# A nanobody on the helical face of a nematode BACK domain

The target, a BPM/SPOP BACK domain-containing protein from Nematoda, offers the binder a largely helical surface. A patch of leucines lies between a glutamate and a histidine, with the chain's N-terminus to one side.

Target sequence: MCEQALCLNLTNENACETLILADLHSAEQLKHQAIDYINVHANEIMESDGWGCLVRDHPPLLAEVFRALATQQTPPIIMSHPPRKRLKHL

Starting nanobody (VHH): QVQLQESGGGLVQAGGSLRLSCAASGSISGMYFETWYRQAPGKQREWVATMSKGGVKLYASSVEGRFTLSRDNAKNTVYLQMNSLKPEDTAVYYCNLKLRGRDYWGQGTQVTVSS

Computed backbone of the complex, before any changes:
Amino acid sequence: MCEQALCLNLTNENACETLILADLHSAEQLKHQAIDYINVHANEIMESDGWGCLVRDHPPLLAEVFRALATQQTPPIIMSHPPRKRLKHL
Amino acid sequence: QVQLQESGGGLVQAGGSLRLSCAASGSISGMYFETWYRQAPGKQREWVATMSKGGVKLYASSVEGRFTLSRDNAKNTVYLQMNSLKPEDTAVYYCNLKLRGRDYWGQGTQVTVSS
């Protein structure tokens, strides 16, 4: 139905808008596809106007995006910090 | 701060067409979403279609393929083109603007589709 057409058109520019629309109207398949897309392209998407709207106006939905990322990526051994170096200065 | 005015409703025979307009006045900046809802007597309000500032469109399954959203940015106006109208489309149609976490509503326009 309507979700099928939008799935064909996900882009870095429209992904956050699409997520918000899908959540607002309970289009669950589209919602999950948009979350997955955002998490794959996060670096580019965080600069979009839609990201700003998501952060300011839809914080619980942003939490869902983060939860999906955390669930997909089990903590690796190096995820927190690079190896410590003994650099004294400064 | 933002005011919405719907127009274009009326009486039409089944199979006919109408175009609804939602004109916005006031200052609109930032990301926004424009939605049409409808409510028939004795029923809950029903979502019809939504368009984002960036042109992402989503339609309820009951109207997809028959209804089309568009926008004239110079006039700050959203249109709902309604084709192949059915008696089941009879309702008061409301325009909504969601902007910065706030909802703005028009007063509604009556659409009546006769058999």
């Amino acid at each position: 139905m309507c979700e099928q057409a939008l799935c064909l058109n996900l882009t870095n520019e429209n992904a956050c808008e699409t997520l918000i629309l899908a959540d607002l109207h309970s289009a669950e398949q589209l919602k999950h596809q948009a979350i997955d897309y955002i998490n794959v392209h996060a670096n580019e998407i965080m600069e979009s106007d839609g990201w700003g709207c998501l952060v300011r106006d839809h914080p619980p939905l942003l939490a869902e995006v983060f939860r999906a990322l955390a669930t997909q990526q089990t903590p690796p051994i190096i995820m927190s910090h690079p190896p410590r170096k003994r650099l004294k200065h400064l | 701060q933002v005011q919405l005015q719907e127009s274009g409703g009326g009486l039409v025979q089944a199979g006919g067409s109408l175009r609804l307009s939602c004109a916005a006045s006031g200052s609109i900046s930032g990301m926004y979403f424009e939605t049409w809802y409808r409510q028939a007597p004795g029923k809950q309000r029903e979502w019809v279609a939504t368009m984002s500032k960036g042109g992402v469109k989503l339609y309820a399954s009951s109207v997809e393929g028959r209804f089309t959203l568009s926008r004239d940015n110079a006039k700050n106006t959203v249109y709902l083109q309604m084709n192949s109208l059915k008696p089941e489309d009879t309702a008061v149609y409301y325009c909504n603007l969601k902007l910065r976490g706030r909802d703005y509503w028009g007063q509604g326009t009556q659409v009546t589709v006769s058999s």

Numbering runs sequentially along each chain and follows no antibody scheme. Every structure and outcome here reflects a computed prediction of the interface, not an experiment.

At the start, the binder's F33, V56 and L58 converge on target L21. Binder S52 hydrogen-bonds to target E17, and binder W47 and T50 do the same with target H25. Each trial modifies the incumbent, the best design so far.

## CDR2 and its neighbors on the central helix

Trial 1 makes S52H, replacing the CDR2 serine that packs against and hydrogen-bonds to target E17. The variant ranks far lower and has no reliable docked position. Histidine can also donate a hydrogen bond, but its ring is probably too large for a site that suits a short hydroxyl.

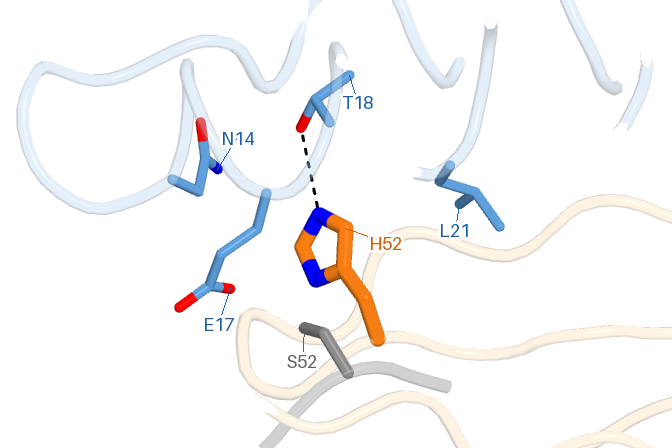
S52H beside target N14, E17, T18 and L21, with the old side chain in gray, the new one in orange and target residues in blue. These views use one predicted model apiece and draw its polar contacts as dashes; some don't hold up in repeat predictions, and the text doesn't count them.

Trial 2 combines G54S/V56N/L58Y in CDR2. G54 grazes target E17, V56 rests on target N14, E17, T18 and L21, and L58 covers target C2, L6, L21 and H25. The calculation strongly disfavors the set and settles on no convincing complex. Putting polar groups at two hydrophobic contacts may be costly, although the three effects cannot be separated.

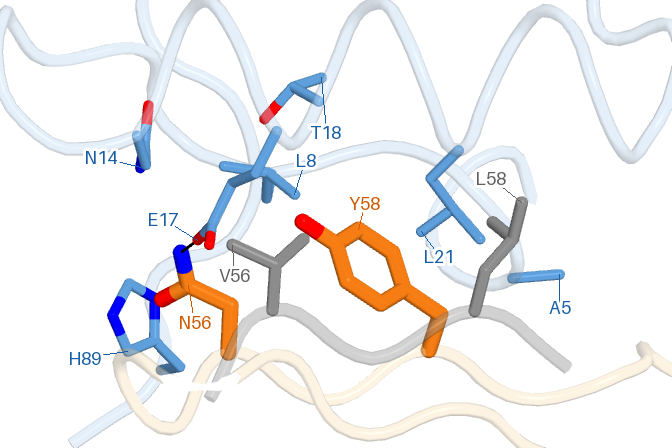
V56N and L58Y among target residues including N14, E17, T18 and L21.

Trial 3 tries L58W/R100S/G101V. L58 lies on the leucine patch, while in CDR3, R100 sits near the like charge of target R56 and G101 brushes target D57. The design scores far below the incumbent, and its placement is uncertain. Any relief of charge repulsion may be outweighed by the bulky tryptophan or the loss of a flexible glycine.

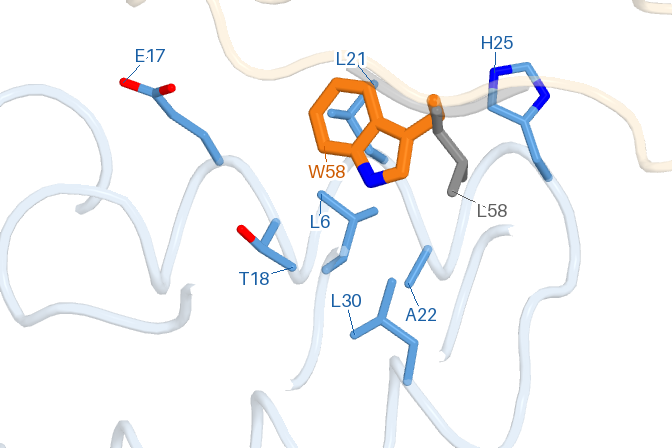
L58W overlaid on the incumbent's pose, near target L6, L21 and H25.

Trial 4 pairs F33S/K98Y. In CDR1, F33 spans target E17, I20 and L21, and in CDR3, K98 leans on target L24. The pair is predicted to be highly deleterious, leaving no well-defined binding mode. Serine cannot replace the ring's nonpolar surface, a plausible cause, though the tyrosine may contribute.

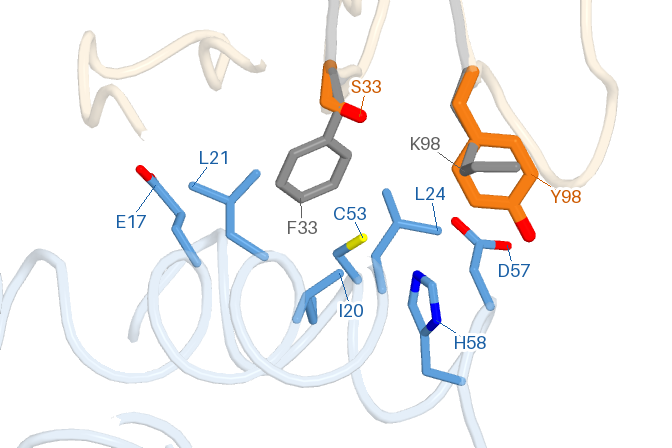
F33S/K98Y overlaid on the incumbent's pose, near target E17, I20, L21 and L24.

Trial 5 introduces T35N/S52T/Y59F. S52 holds its hydrogen bond to target E17, whereas T35 and Y59 only skim target H25 and C2, respectively. This combination comes out far behind in the prediction, without a dependable pose. Threonine keeps the hydroxyl, but its added methyl may crowd position 52. Either accompanying substitution could also be responsible.

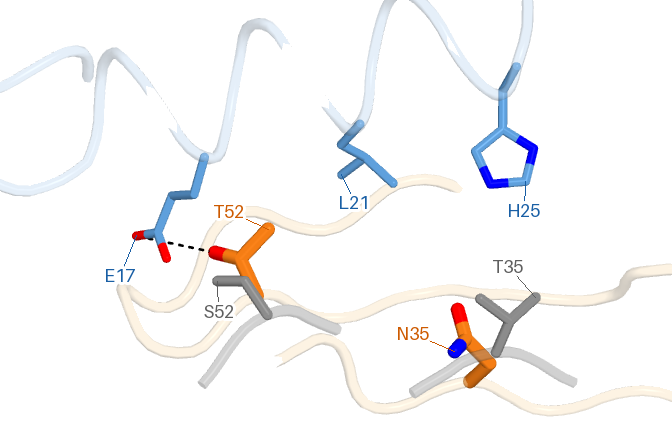
T35N and S52T with target E17, L21 and H25.

Trial 6 makes G54A alone, at the glycine that lightly touches target E17. It ranks much lower, and the nanobody no longer docks convincingly. So faint a contact hardly explains the loss. The CDR2 turn may need a backbone conformation that glycine adopts easily, or may lack room for any side chain.

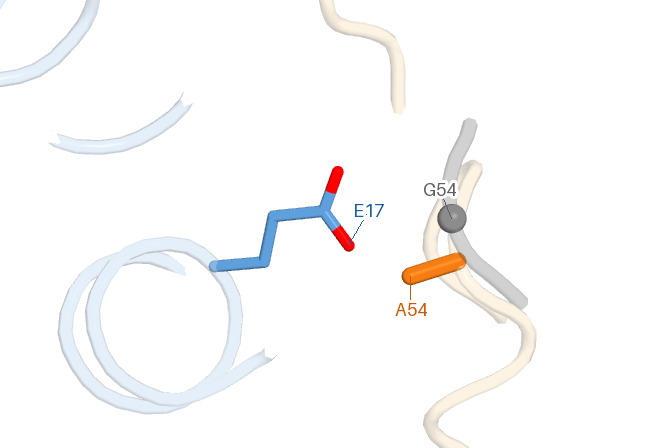
G54A next to target E17.

## The edges of the leucine patch

Trial 7 tests K57N at a CDR2 lysine that just reaches target L6. The substitution is predicted to be neutral, so the incumbent stays. Asparagine makes the same glancing contact, suggesting that the lysine's charge matters little here.

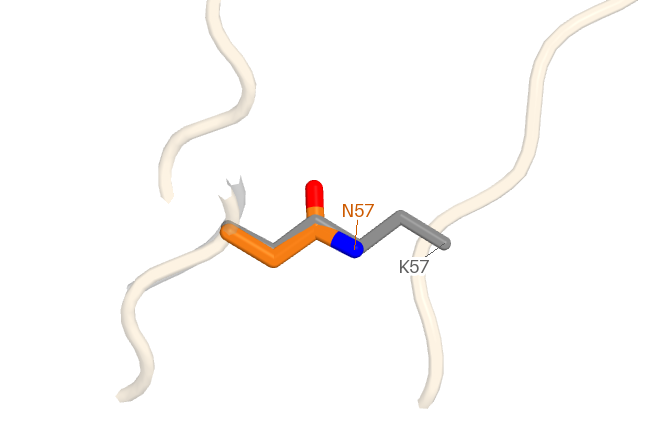
K57N, with no target residue close enough to be drawn.

Trial 8 makes K53Y, at a CDR2 position with no consistent target contact. The variant ranks higher and becomes the incumbent. Y53 packs on target E17, binder M31 gives up its contact with that residue, and binder F33 gains one with target L24. The ring probably supplies a broad, steady surface that the mobile lysine does not.

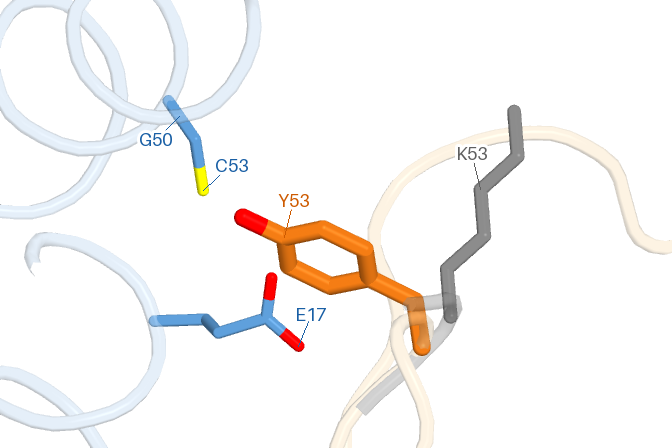
K53Y with target E17, G50 and C53.

Trial 9 combines V56I/K98L/R100G. In the incumbent, V56 contacts target L6, E17 and L21, K98 lies against target L24, and R100 grazes target D57. The calculation favors the set, and all three substitutions are carried forward. I56 adds target N14 to the valine's contacts, L98 stays on L24, G100 still grazes D57, and binder S52 picks up target L21. Fuller nonpolar packing and less positive charge near target R56 could both help, but no single change can take the credit.

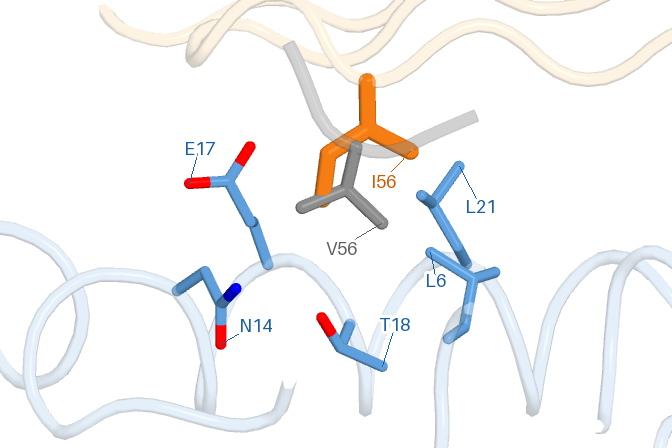
V56I among target L6, N14, E17, T18 and L21.

Trial 10 tries Y53F/L58F/D103N. Y53 sits on target E17, L58 on target C2, L6 and L21, and D103 of CDR3 has no regular partner. The design falls far below the incumbent, with no trustworthy pose. This is the third set with an aromatic residue at position 58 to fare badly, which suggests limited room there, although losing the tyrosine hydroxyl may also matter.

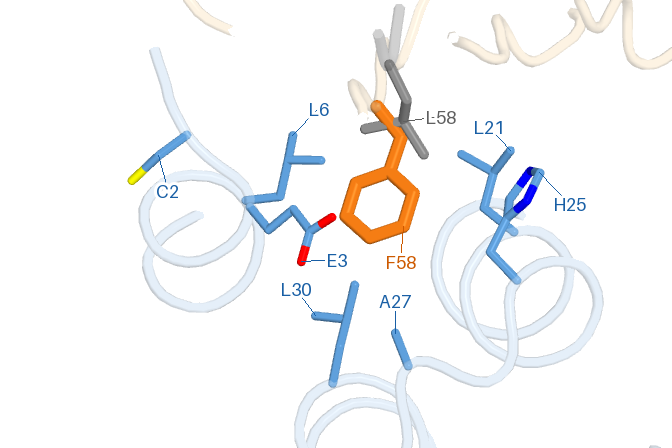
L58F near target residues including C2, L6, L21 and H25.

## The target's N-terminus and the binder's CDR3

Trial 11 pairs K57M/Y59D. K57 now lacks a steady contact, and Y59 only brushes target C2. The pair comes out ahead in the prediction and joins the incumbent. M57 lightly touches target L21, and D59 lightly touches target M1. These contacts explain little, though the shift toward negative charge might suit the free amino group that begins the modelled target chain.

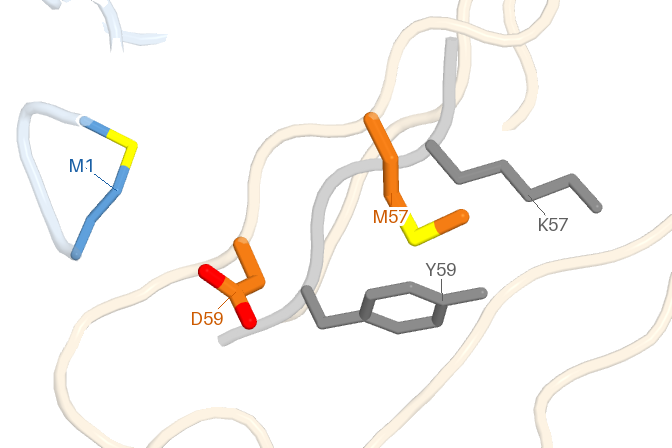
K57M/Y59D near target M1.

Trial 12 makes D103N by itself, at the aspartate that has no persistent contact with the target. It scores above the incumbent and is kept. N103 has no steady partner either, so contacts do not account for the gain. The result does suggest that the setback in trial 10 came from Y53F, L58F or both.

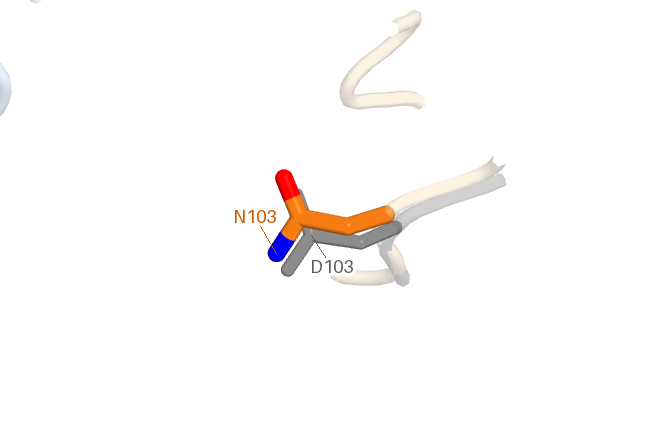
D103N, with no target residue near enough to be shown.

Trial 13 introduces T35N/G55F/G101L, one substitution in each CDR. The old residues make only marginal contact with target H25, E17 and D57, respectively. The calculation heavily disfavors the variant and finds no clear docking arrangement. Replacing two glycines with large side chains may distort the loops, and T35N, also present in trial 5, remains a suspect.

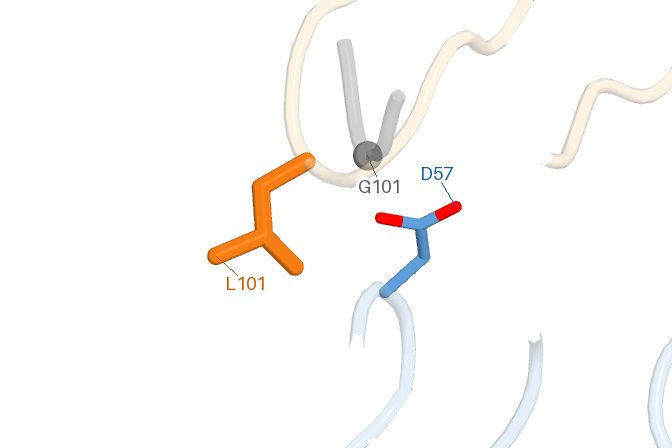
G101L overlaid on the incumbent's pose, beside target D57.

## The CDR2 strand across the patch

Trial 14 makes I56F, where the isoleucine packs against target L6, N14, E17 and L21. The substitution is predicted to be strongly deleterious. F56 retains the first three contacts but loses L21. A flat ring apparently cannot fit against that central leucine as the compact, branched side chain does.

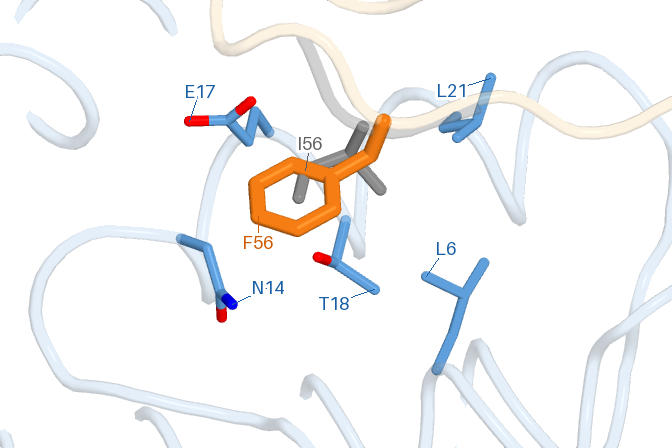
I56F among target L6, N14, E17, T18 and L21.

Trial 15 tests D59N at the aspartate that skims target M1. The variant ranks lower. N59 grazes target M1 and C2, while binder Y53 loses a contact that it makes with target C53 in the incumbent. Because the two side chains are similar in shape, the result points to a benefit from negative charge, although no salt bridge is seen.

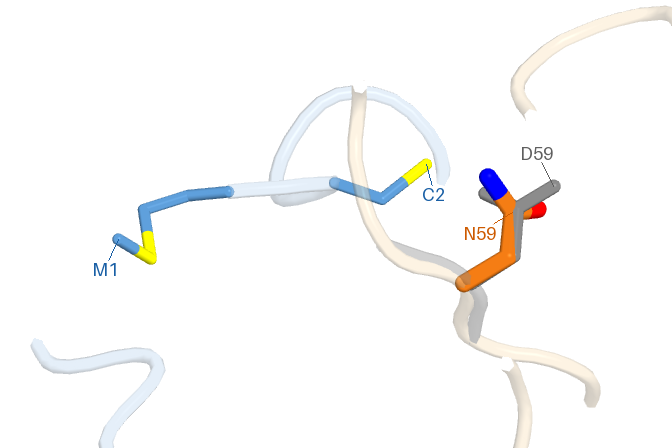
D59N beside target M1 and C2.

Trial 16 combines I56L/L58V/G101R. I56 covers target L6, N14, E17 and L21, L58 covers target C2, L6 and L21, and G101 brushes target D57. The design comes out well behind, by a large margin in the prediction. R101 hydrogen-bonds to the backbone of target R56 and packs on target D57 and P59, and binder S52 gains target L21. However, L56 trades L6 and N14 for target T18, and V58 keeps only L21. New contacts at the rim probably cannot make up for uncovering L6.

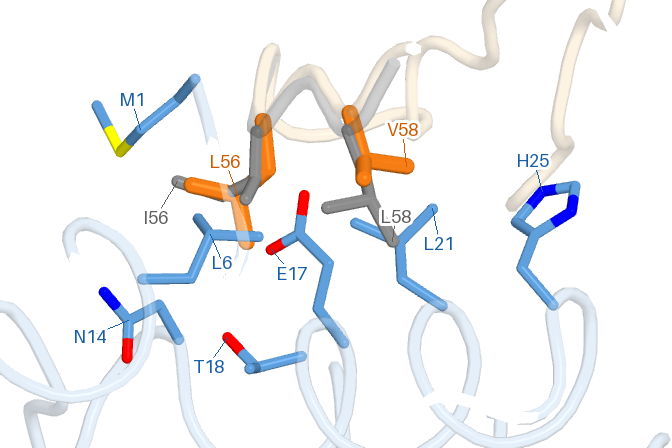
I56L and L58V with target residues including L6, N14, T18 and L21.

## The interface as a whole

The best design is the incumbent from trial 12, carrying K53Y/V56I/K57M/Y59D/K98L/R100G/D103N. It ranks far above the starting nanobody, and its interface is predicted with confidence.

Final sequence: QVQLQESGGGLVQAGGSLRLSCAASGSISGMYFETWYRQAPGKQREWVATMSYGGIMLDASSVEGRFTLSRDNAKNTVYLQMNSLKPEDTAVYYCNLLLGGRNYWGQGTQVTVSS

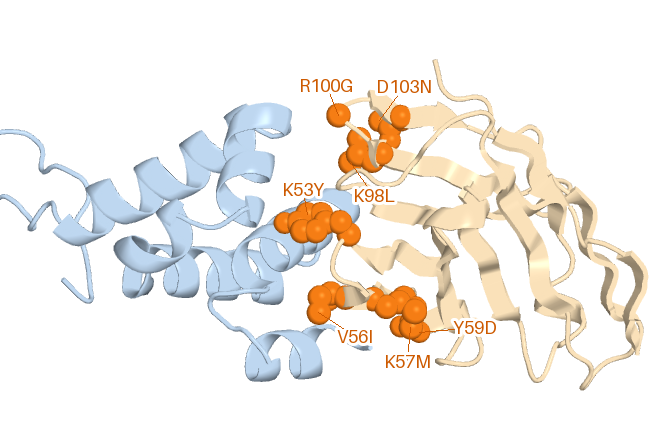
The final complex, with the target in pale blue, the binder in pale orange and side chains that differ from the start as orange spheres.

The predictions favor close nonpolar coverage of target L6, I20, L21 and L24, supplied by binder F33, I56, L58 and L98. Shape appears to matter as much as hydrophobicity, with a β-branched aliphatic residue preferred at binder position 56 and leucine at 58.

Polar anchors flank this patch. Target E17 takes hydrogen bonds from the small binder S52 and the backbone of G54, while binder Y53 packs over it and target C53. Target H25 pairs with binder W47 and T50, which no trial alters. At the edges, binder M31 covers target D49 and C53, and binder M57 forms a backbone hydrogen bond with target M1. Aspartate is favored over asparagine at binder position 59, and the reverse holds at 103.

The clearest things to avoid are a bulky residue at binder position 52, a side chain at 54 and an aromatic ring at 56. On evidence from combined substitutions only, the predictions also argue against shrinking F33, exchanging L58 for an aromatic residue or valine, and replacing G55 or G101.